# Designing a small helical binder for a DinB-superfamily protein

The target is a protein of the DinB superfamily from Chthonomonas, and the sequence shown may be only one of its domains.

Target sequence: MLPPFVRANLVSALQNTPTVLEALTASVPLGSPIWDIRPDPKRFTLREVLAHLADWEEVFQNRIIRIRDEYLPKLPDLDPDEFAQQHHYAASDPHRQRDLFAERRQATVEIVKGLPNRAWERKGRYMEESPRVKGPMTIESWIAQMVAHDVYHIRQIVDWLAYTQQGRKE

Starting binder: SKKEKLKKDLEKLQKLIEKLKKGDDEEDEEELEEAKENAVDLVYYITEVRGYDGPEMQEKIKEVKEVIN

Co-folded model of the target and the binder:
């Protein structure tokens, strides 16, 4: 169980991610080829990352709501690559997806701010156990995972932007 | 229905209470600690999320407090 000031810092981190994404991407023109580079063939492009973030915000939000409202809910373990195919991330508008993520994150932050302290300790689990996740995880753990997920994709965006700068000089 | 869901939840709580009452006969501390946490969360769910506070629930709350201590 994290101290209250650490929980507040997690909420602040969640609230700040939309500002960071705006700073990194708002100046990139919609028609820029930078959106579609694929430095790693097994990972998303910049266009696809922003669509993924917008989609996954709903996934995370639903997990929090279900744990808040149900007793030990069994949560689906969803495949982001299937979502990317089904929702056509490669054809998405990255500025629209970034803005959609920001709207959805704002709603998530309001939900989290409304949680009583006891709710942070409430648990859910995946429908099938995986080798990595055994047993229930708390809302607190899910919120921490969201922060880590944000940072993972922020680094990816930074790396992809830096990759294009190197490619243009060469 | 709401009444059927409440009955099922109270039955789950009763099973957790019985498991905790037999805890001194069990050697697995991890299982007993999990059962304590689940009982506390189920009490919270029934009272704070579902809003049920009738006399049967008040008795279950007393039983949970006794078996956790």

Everything said here about structure and binding was calculated; none of it was measured.

## Tyrosines and their neighbors on helix 2

Round 1 took the starting binder as the working design and changed tyrosine 45 to phenylalanine. The change was worth a look, because it was predicted to impair binding to the target. Residue 45 sits on the binder's helix 2. Neither version could be placed on the target with confidence, so there were no reliable contacts to compare. All the swap removes is a hydroxyl group, which may have mattered here. The starting binder stayed as the working design.

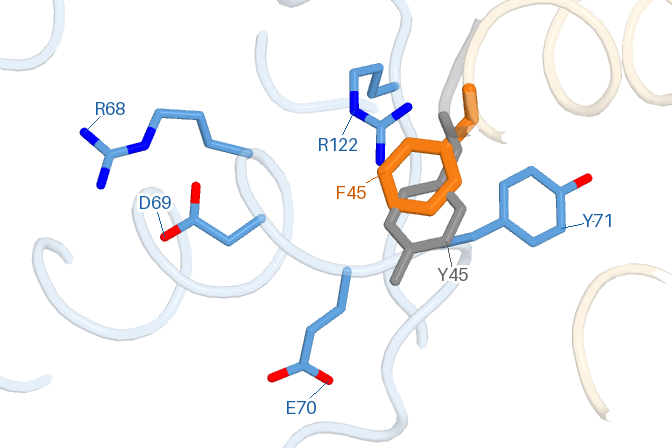
Tyrosine 45 to phenylalanine, with the old side chain in gray, the new one in orange and target residues Arg68, Asp69, Glu70, Tyr71 and Arg122 in blue. Each close-up shows one of several predicted models, with close polar atoms joined by dashes; a bond that most other predictions lack is treated as absent in the text.

Round 2 changed valine 43 to glycine and tyrosine 44 to aspartate, both on helix 2. If the pair went ahead, the working design was predicted to remain the better binder. Again there was no trustworthy placement before or after. Glycine tends to loosen a helix, and aspartate gives up an aromatic ring, so either change could have contributed. The working design was unchanged.

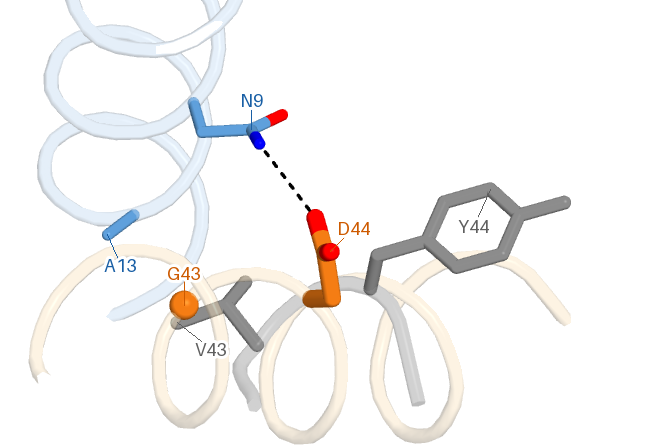
Valine 43 to glycine and tyrosine 44 to aspartate, with the old binder laid onto the new pose and target residues Asn9 and Ala13 drawn.

Round 3 changed asparagine 38 to isoleucine and valine 49 to glutamate, near opposite ends of helix 2. Introducing them together decreased the binder's predicted affinity for the target. One change swaps a polar side chain for a greasy one and the other does the reverse, but without a dependable pose the contacts can't say which one hurt. Neither was kept.

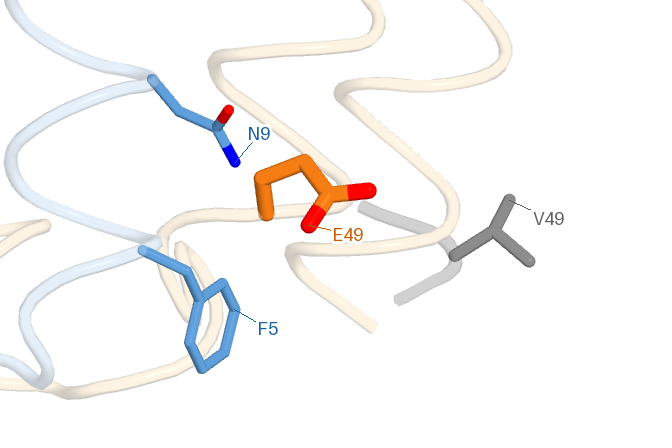
Valine 49 to glutamate, with the old binder laid onto the new pose and target residues Phe5 and Asn9 drawn.

## The middle of helix 1

Round 4 changed leucine 16 to glutamate, on helix 1. The variant's affinity was estimated to be higher than that of the working design. The binder now had a believable placement on the target, yet Glu16 itself made no lasting contact there. The contacts therefore don't explain the gain. The change was carried forward.

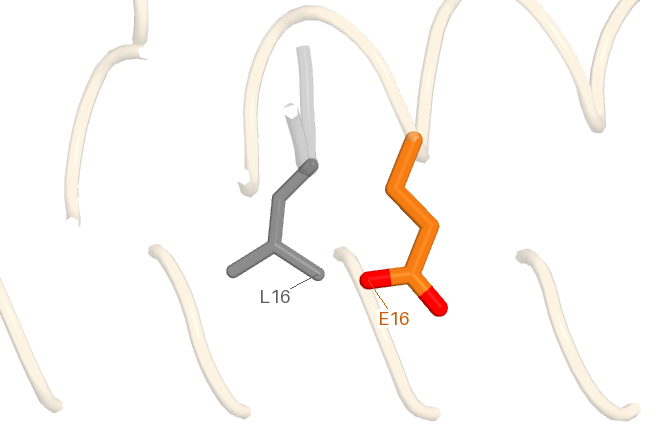
Leucine 16 to glutamate, with the old binder laid onto the new pose and no target residue close enough to be drawn.

## The center of helix 2

Round 5 changed asparagine 38 to glycine. The prediction was for much weaker binding to the target. In the working design, the backbone of Asn38 hydrogen-bonded to the target's Tyr71, while the residue also rested against the target's Leu72. With glycine, the confident placement was lost. Glycine has no side chain to fill that space and makes helices more flexible, which probably explains the damage. Asparagine stayed.

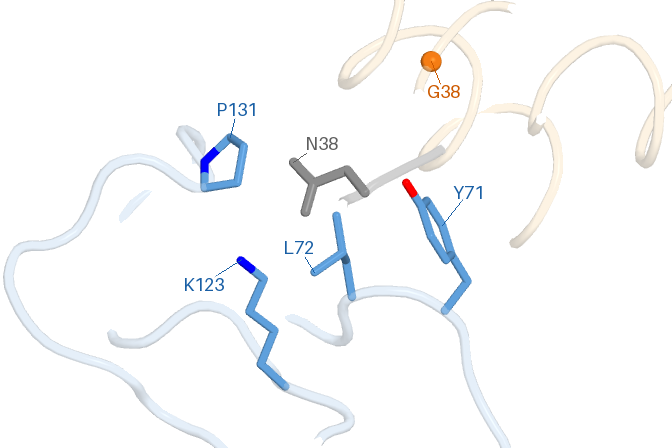
Asparagine 38 to glycine, with the variant laid onto the earlier design's pose and target residues Tyr71, Leu72, Lys123 and Pro131 drawn.

Round 6 changed valine 40 to glutamate and leucine 42 to phenylalanine. The pair was worth a look, because it was predicted to improve binding to the target. Residue 40 had only a marginal contact with the target's Arg118, before and after. Residue 42 lay against the target's Tyr71 in both versions. A negative charge near arginine and an aromatic ring against tyrosine are both sensible chemistry, though the round can't divide the credit. Both changes joined the working design.

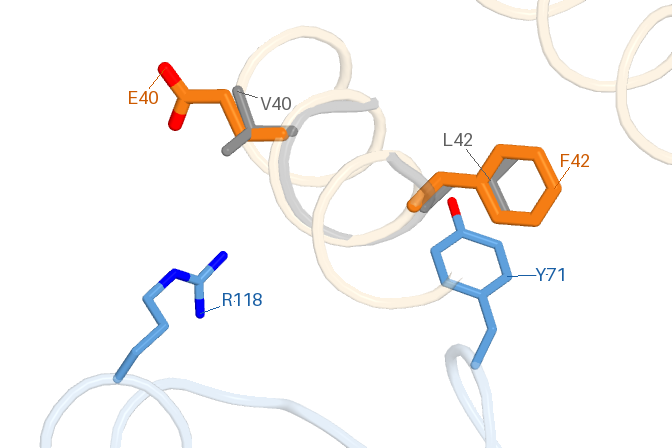
Valine 40 to glutamate and leucine 42 to phenylalanine, with target residues Tyr71 and Arg118 drawn.

## Helix 3 and the far part of helix 1

Round 7 changed methionine 57 to isoleucine, on helix 3. If it went ahead, the working design was predicted to be matched as a binder. Neither side chain held any steady contact with the target, and one greasy residue replaced another, so a flat result is unsurprising. Methionine stayed.

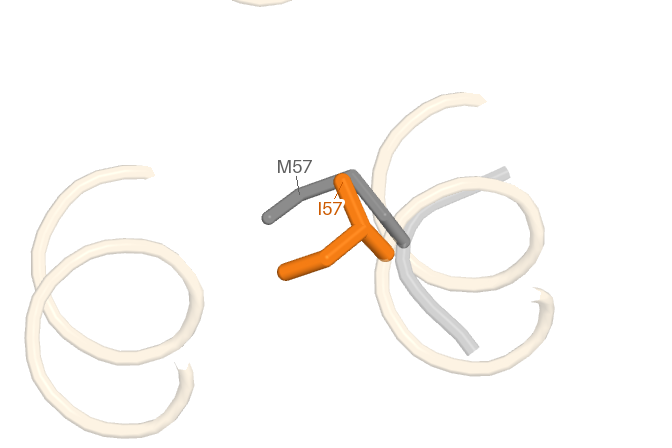
Methionine 57 to isoleucine, with no target residue close enough to be drawn.

Round 8 changed leucine 20 to isoleucine, on helix 1. Introducing it left the predicted affinity about where it was. This position, too, was away from the target in both versions, and the two side chains are close in size and equally greasy. Leucine stayed.

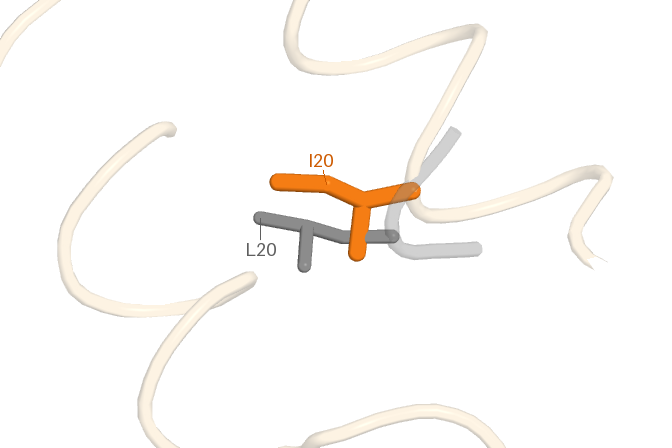
Leucine 20 to isoleucine, with no target residue close enough to be drawn.

## Around the target's Tyr71

Round 9 changed glutamate 27 to leucine, in the loop before helix 2, and phenylalanine 42 back to leucine. The double variant's affinity was estimated to be lower than that of the working design. Residue 27 had no steady target contact either way, and Leu42 still lay against Tyr71. Elsewhere, the binder's Lys12 gained contact with Tyr71, but Asn38 lost both its backbone hydrogen bond to Tyr71 and its contact with Leu72. Leucine offers no aromatic ring to Tyr71, which may be part of the cost. Neither change was kept.

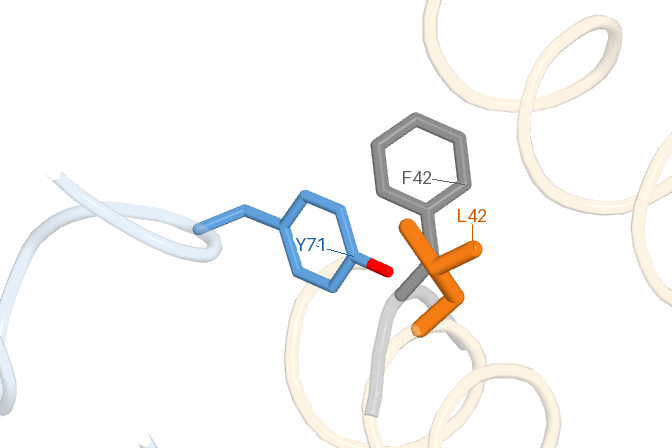
Phenylalanine 42 to leucine, with target residue Tyr71 drawn.

Round 10 changed tyrosine 44 to tryptophan and tyrosine 45 to asparagine. The prediction was for far weaker binding to the target. Tyr44 had been lying against the target's Arg118 and Arg122, and Tyr45 against its Glu70 and Tyr71. The variant had no confident placement. Asparagine is small and has no ring to cover Tyr71, a likely weakness, but the bulkier tryptophan may share the blame. Both tyrosines stayed.

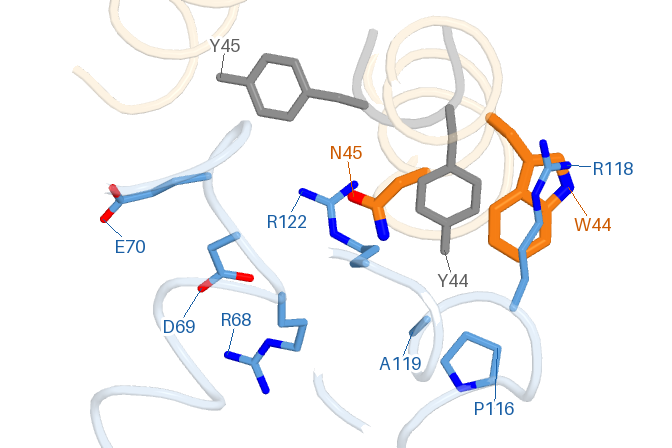
Tyrosine 44 to tryptophan and tyrosine 45 to asparagine, with target residues Arg68, Asp69, Glu70, Pro116, Arg118, Ala119 and Arg122 drawn.

Round 11 changed aspartate 41 to glutamate and tyrosine 45 to alanine. The pair was worth a look, because it was predicted to impair binding severely. Asp41 had formed salt bridges with the target's Arg118 and Arg122 and sat against Tyr71. Glutamate keeps the charge but is longer, while alanine discards nearly all of tyrosine's contact surface. With the confident placement gone, the two effects can't be separated. The working design held.

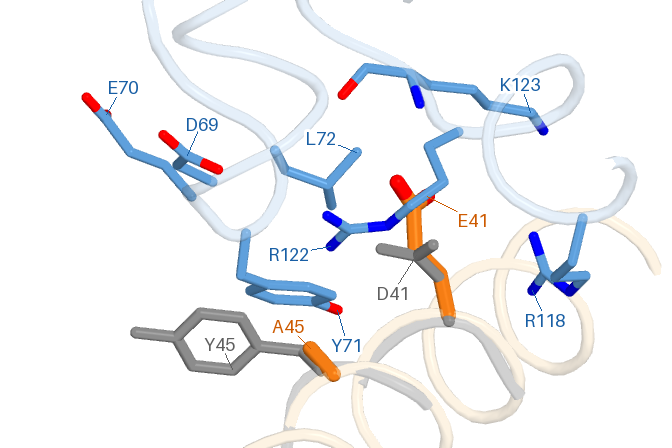
Aspartate 41 to glutamate and tyrosine 45 to alanine, with the variant laid onto the earlier design's pose and target residues Asp69, Glu70, Tyr71, Leu72, Arg118, Arg122 and Lys123 drawn.

Round 12 changed asparagine 38 to glycine and phenylalanine 42 to tyrosine. If they went ahead, the working design was predicted to remain much the better binder. The contacts of both residues with Tyr71, and that of Asn38 with Leu72, could no longer be relied on. Glycine 38 had done similar harm alone in round 5, so it may well account for this loss; what tyrosine 42 added is unknown. Neither was kept.

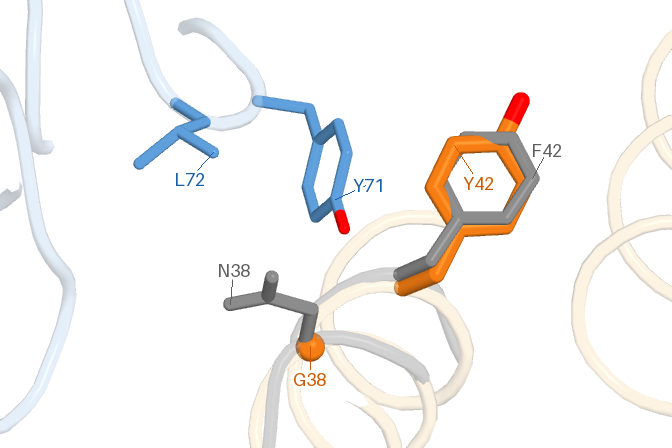
Asparagine 38 to glycine and phenylalanine 42 to tyrosine, with target residues Tyr71 and Leu72 drawn.

Round 13 changed asparagine 38 to glutamate, on its own. Introducing it sharply decreased the predicted affinity for the target. The confident placement disappeared, along with the contacts to Tyr71 and Leu72. Glutamate is larger than asparagine and charged, a poor match for greasy Leu72. Asparagine stayed once more.

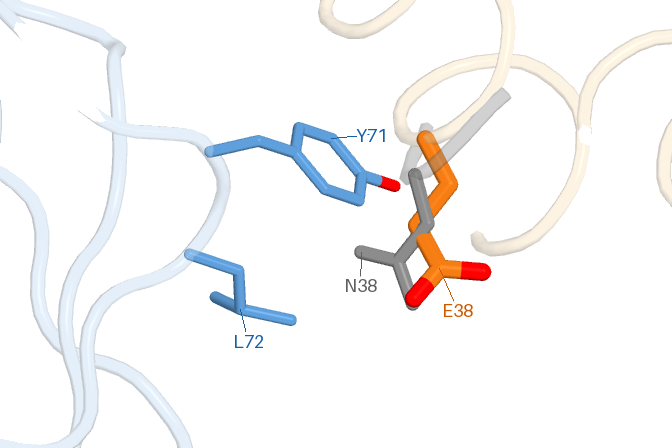
Asparagine 38 to glutamate, with target residues Tyr71 and Leu72 drawn.

## The loop and the start of helix 2

Round 14 changed glutamate 27 to leucine, in the loop, and glutamate 33 to lysine, early in helix 2. The double variant's affinity was estimated to be far higher than that of the working design. Neither residue held a steady target contact before or after. The visible difference was on helix 1, where Asp9 and Lys12 now lay against Tyr71 and the Lys12 side chain hydrogen-bonded to that residue's backbone. Why these two changes would bring that about isn't clear from the contacts. Both were carried forward.

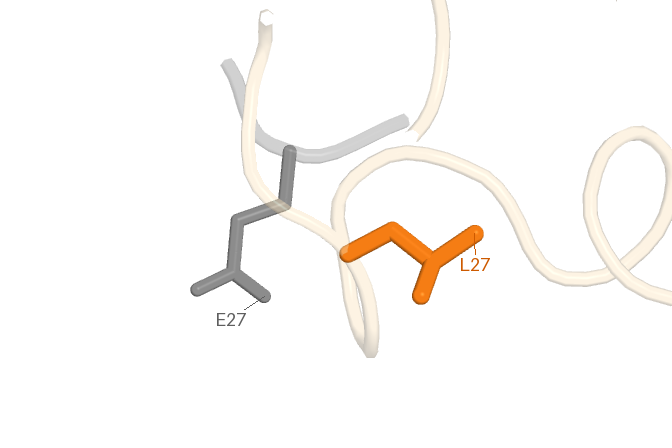
Glutamate 27 to leucine, with no target residue close enough to be drawn.

Round 15 changed glutamate 30 to glutamine, on helix 2. The prediction was for essentially unaltered binding to the target. Glu30 had rested against the target's Arg132, and glutamine, which lacks the negative charge, made no steady contact. That contact was probably worth little. Glutamate stayed.

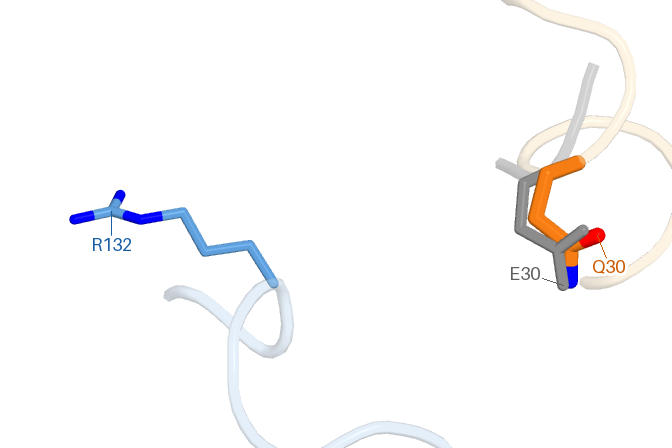
Glutamate 30 to glutamine, with target residue Arg132 drawn.

Round 16 changed aspartate 9 to asparagine, on helix 1, and glutamate 34 to leucine, on helix 2. The pair was worth a look, because it was predicted to impair binding badly. Asp9 had lain against Tyr71, and Glu34 had only a glancing contact with the target's Lys123. The variant lost its confident placement. Both changes remove a negative charge facing a largely basic surface, a plausible reason, though their shares are unknown. Neither was kept.

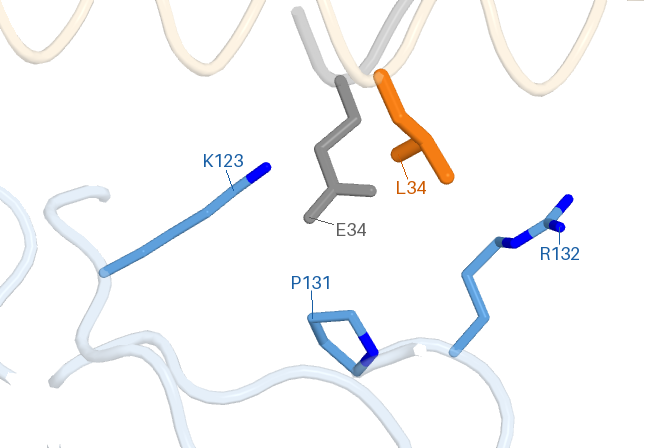
Glutamate 34 to leucine, with the variant laid onto the earlier design's pose and target residues Lys123, Pro131 and Arg132 drawn.

The best design overall was therefore the one from round 14, predicted to bind far better than the starting binder. It carries glutamate 16, leucine 27, lysine 33, glutamate 40 and phenylalanine 42.

Final binder: SKKEKLKKDLEKLQKEIEKLKKGDDELDEEELKEAKENAEDFVYYITEVRGYDGPEMQEKIKEVKEVIN

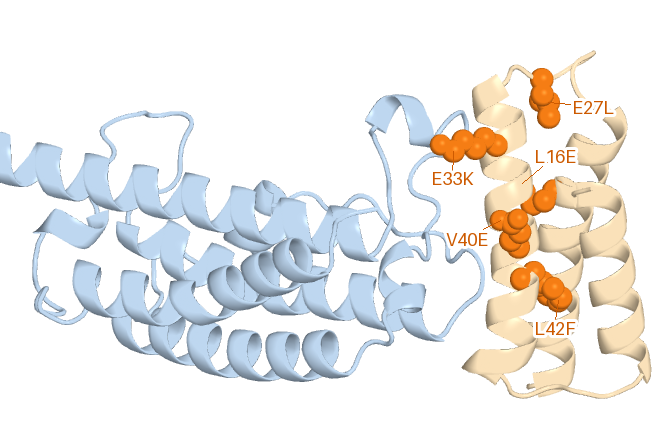
The whole final complex, with the target in pale blue, the binder in pale orange and the side chains that differ from the start as orange spheres.

## What this target wants from a binder

The predictions favor a binder whose helix 2 covers the target's Tyr71 and Leu72 and reaches its nearby arginines, with helix 1 adding support through Asp9 and Lys12.

Position 38 gave the clearest lesson: keep asparagine. Glycine and glutamate each did great harm alone, and isoleucine fared worse in a pair. Position 42 seems to suit phenylalanine against Tyr71, though it was never tested by itself. Positions 44 and 45 favor tyrosine. At 45, even the loss of the hydroxyl alone was unfavorable, while the other replacements at both positions were tried only in pairs.

Negative charge suits the basic patch. Asp41 pairs with Arg118 and Arg122, and Glu37 with Lys123; glutamate at 41 was part of a poor pair, so the shorter acid looks safer. Not every acid matters equally, since neutralizing Glu30 cost almost nothing.

What to avoid, on these predictions, is glycine in the middle of helix 2 and the loss of aromatic rings beside Tyr71 and the arginines. Positions away from the target deserve attention too: conservative swaps at 20 and 57 did little, yet the changes at 16 and at 27 with 33 came with gains their own contacts don't explain.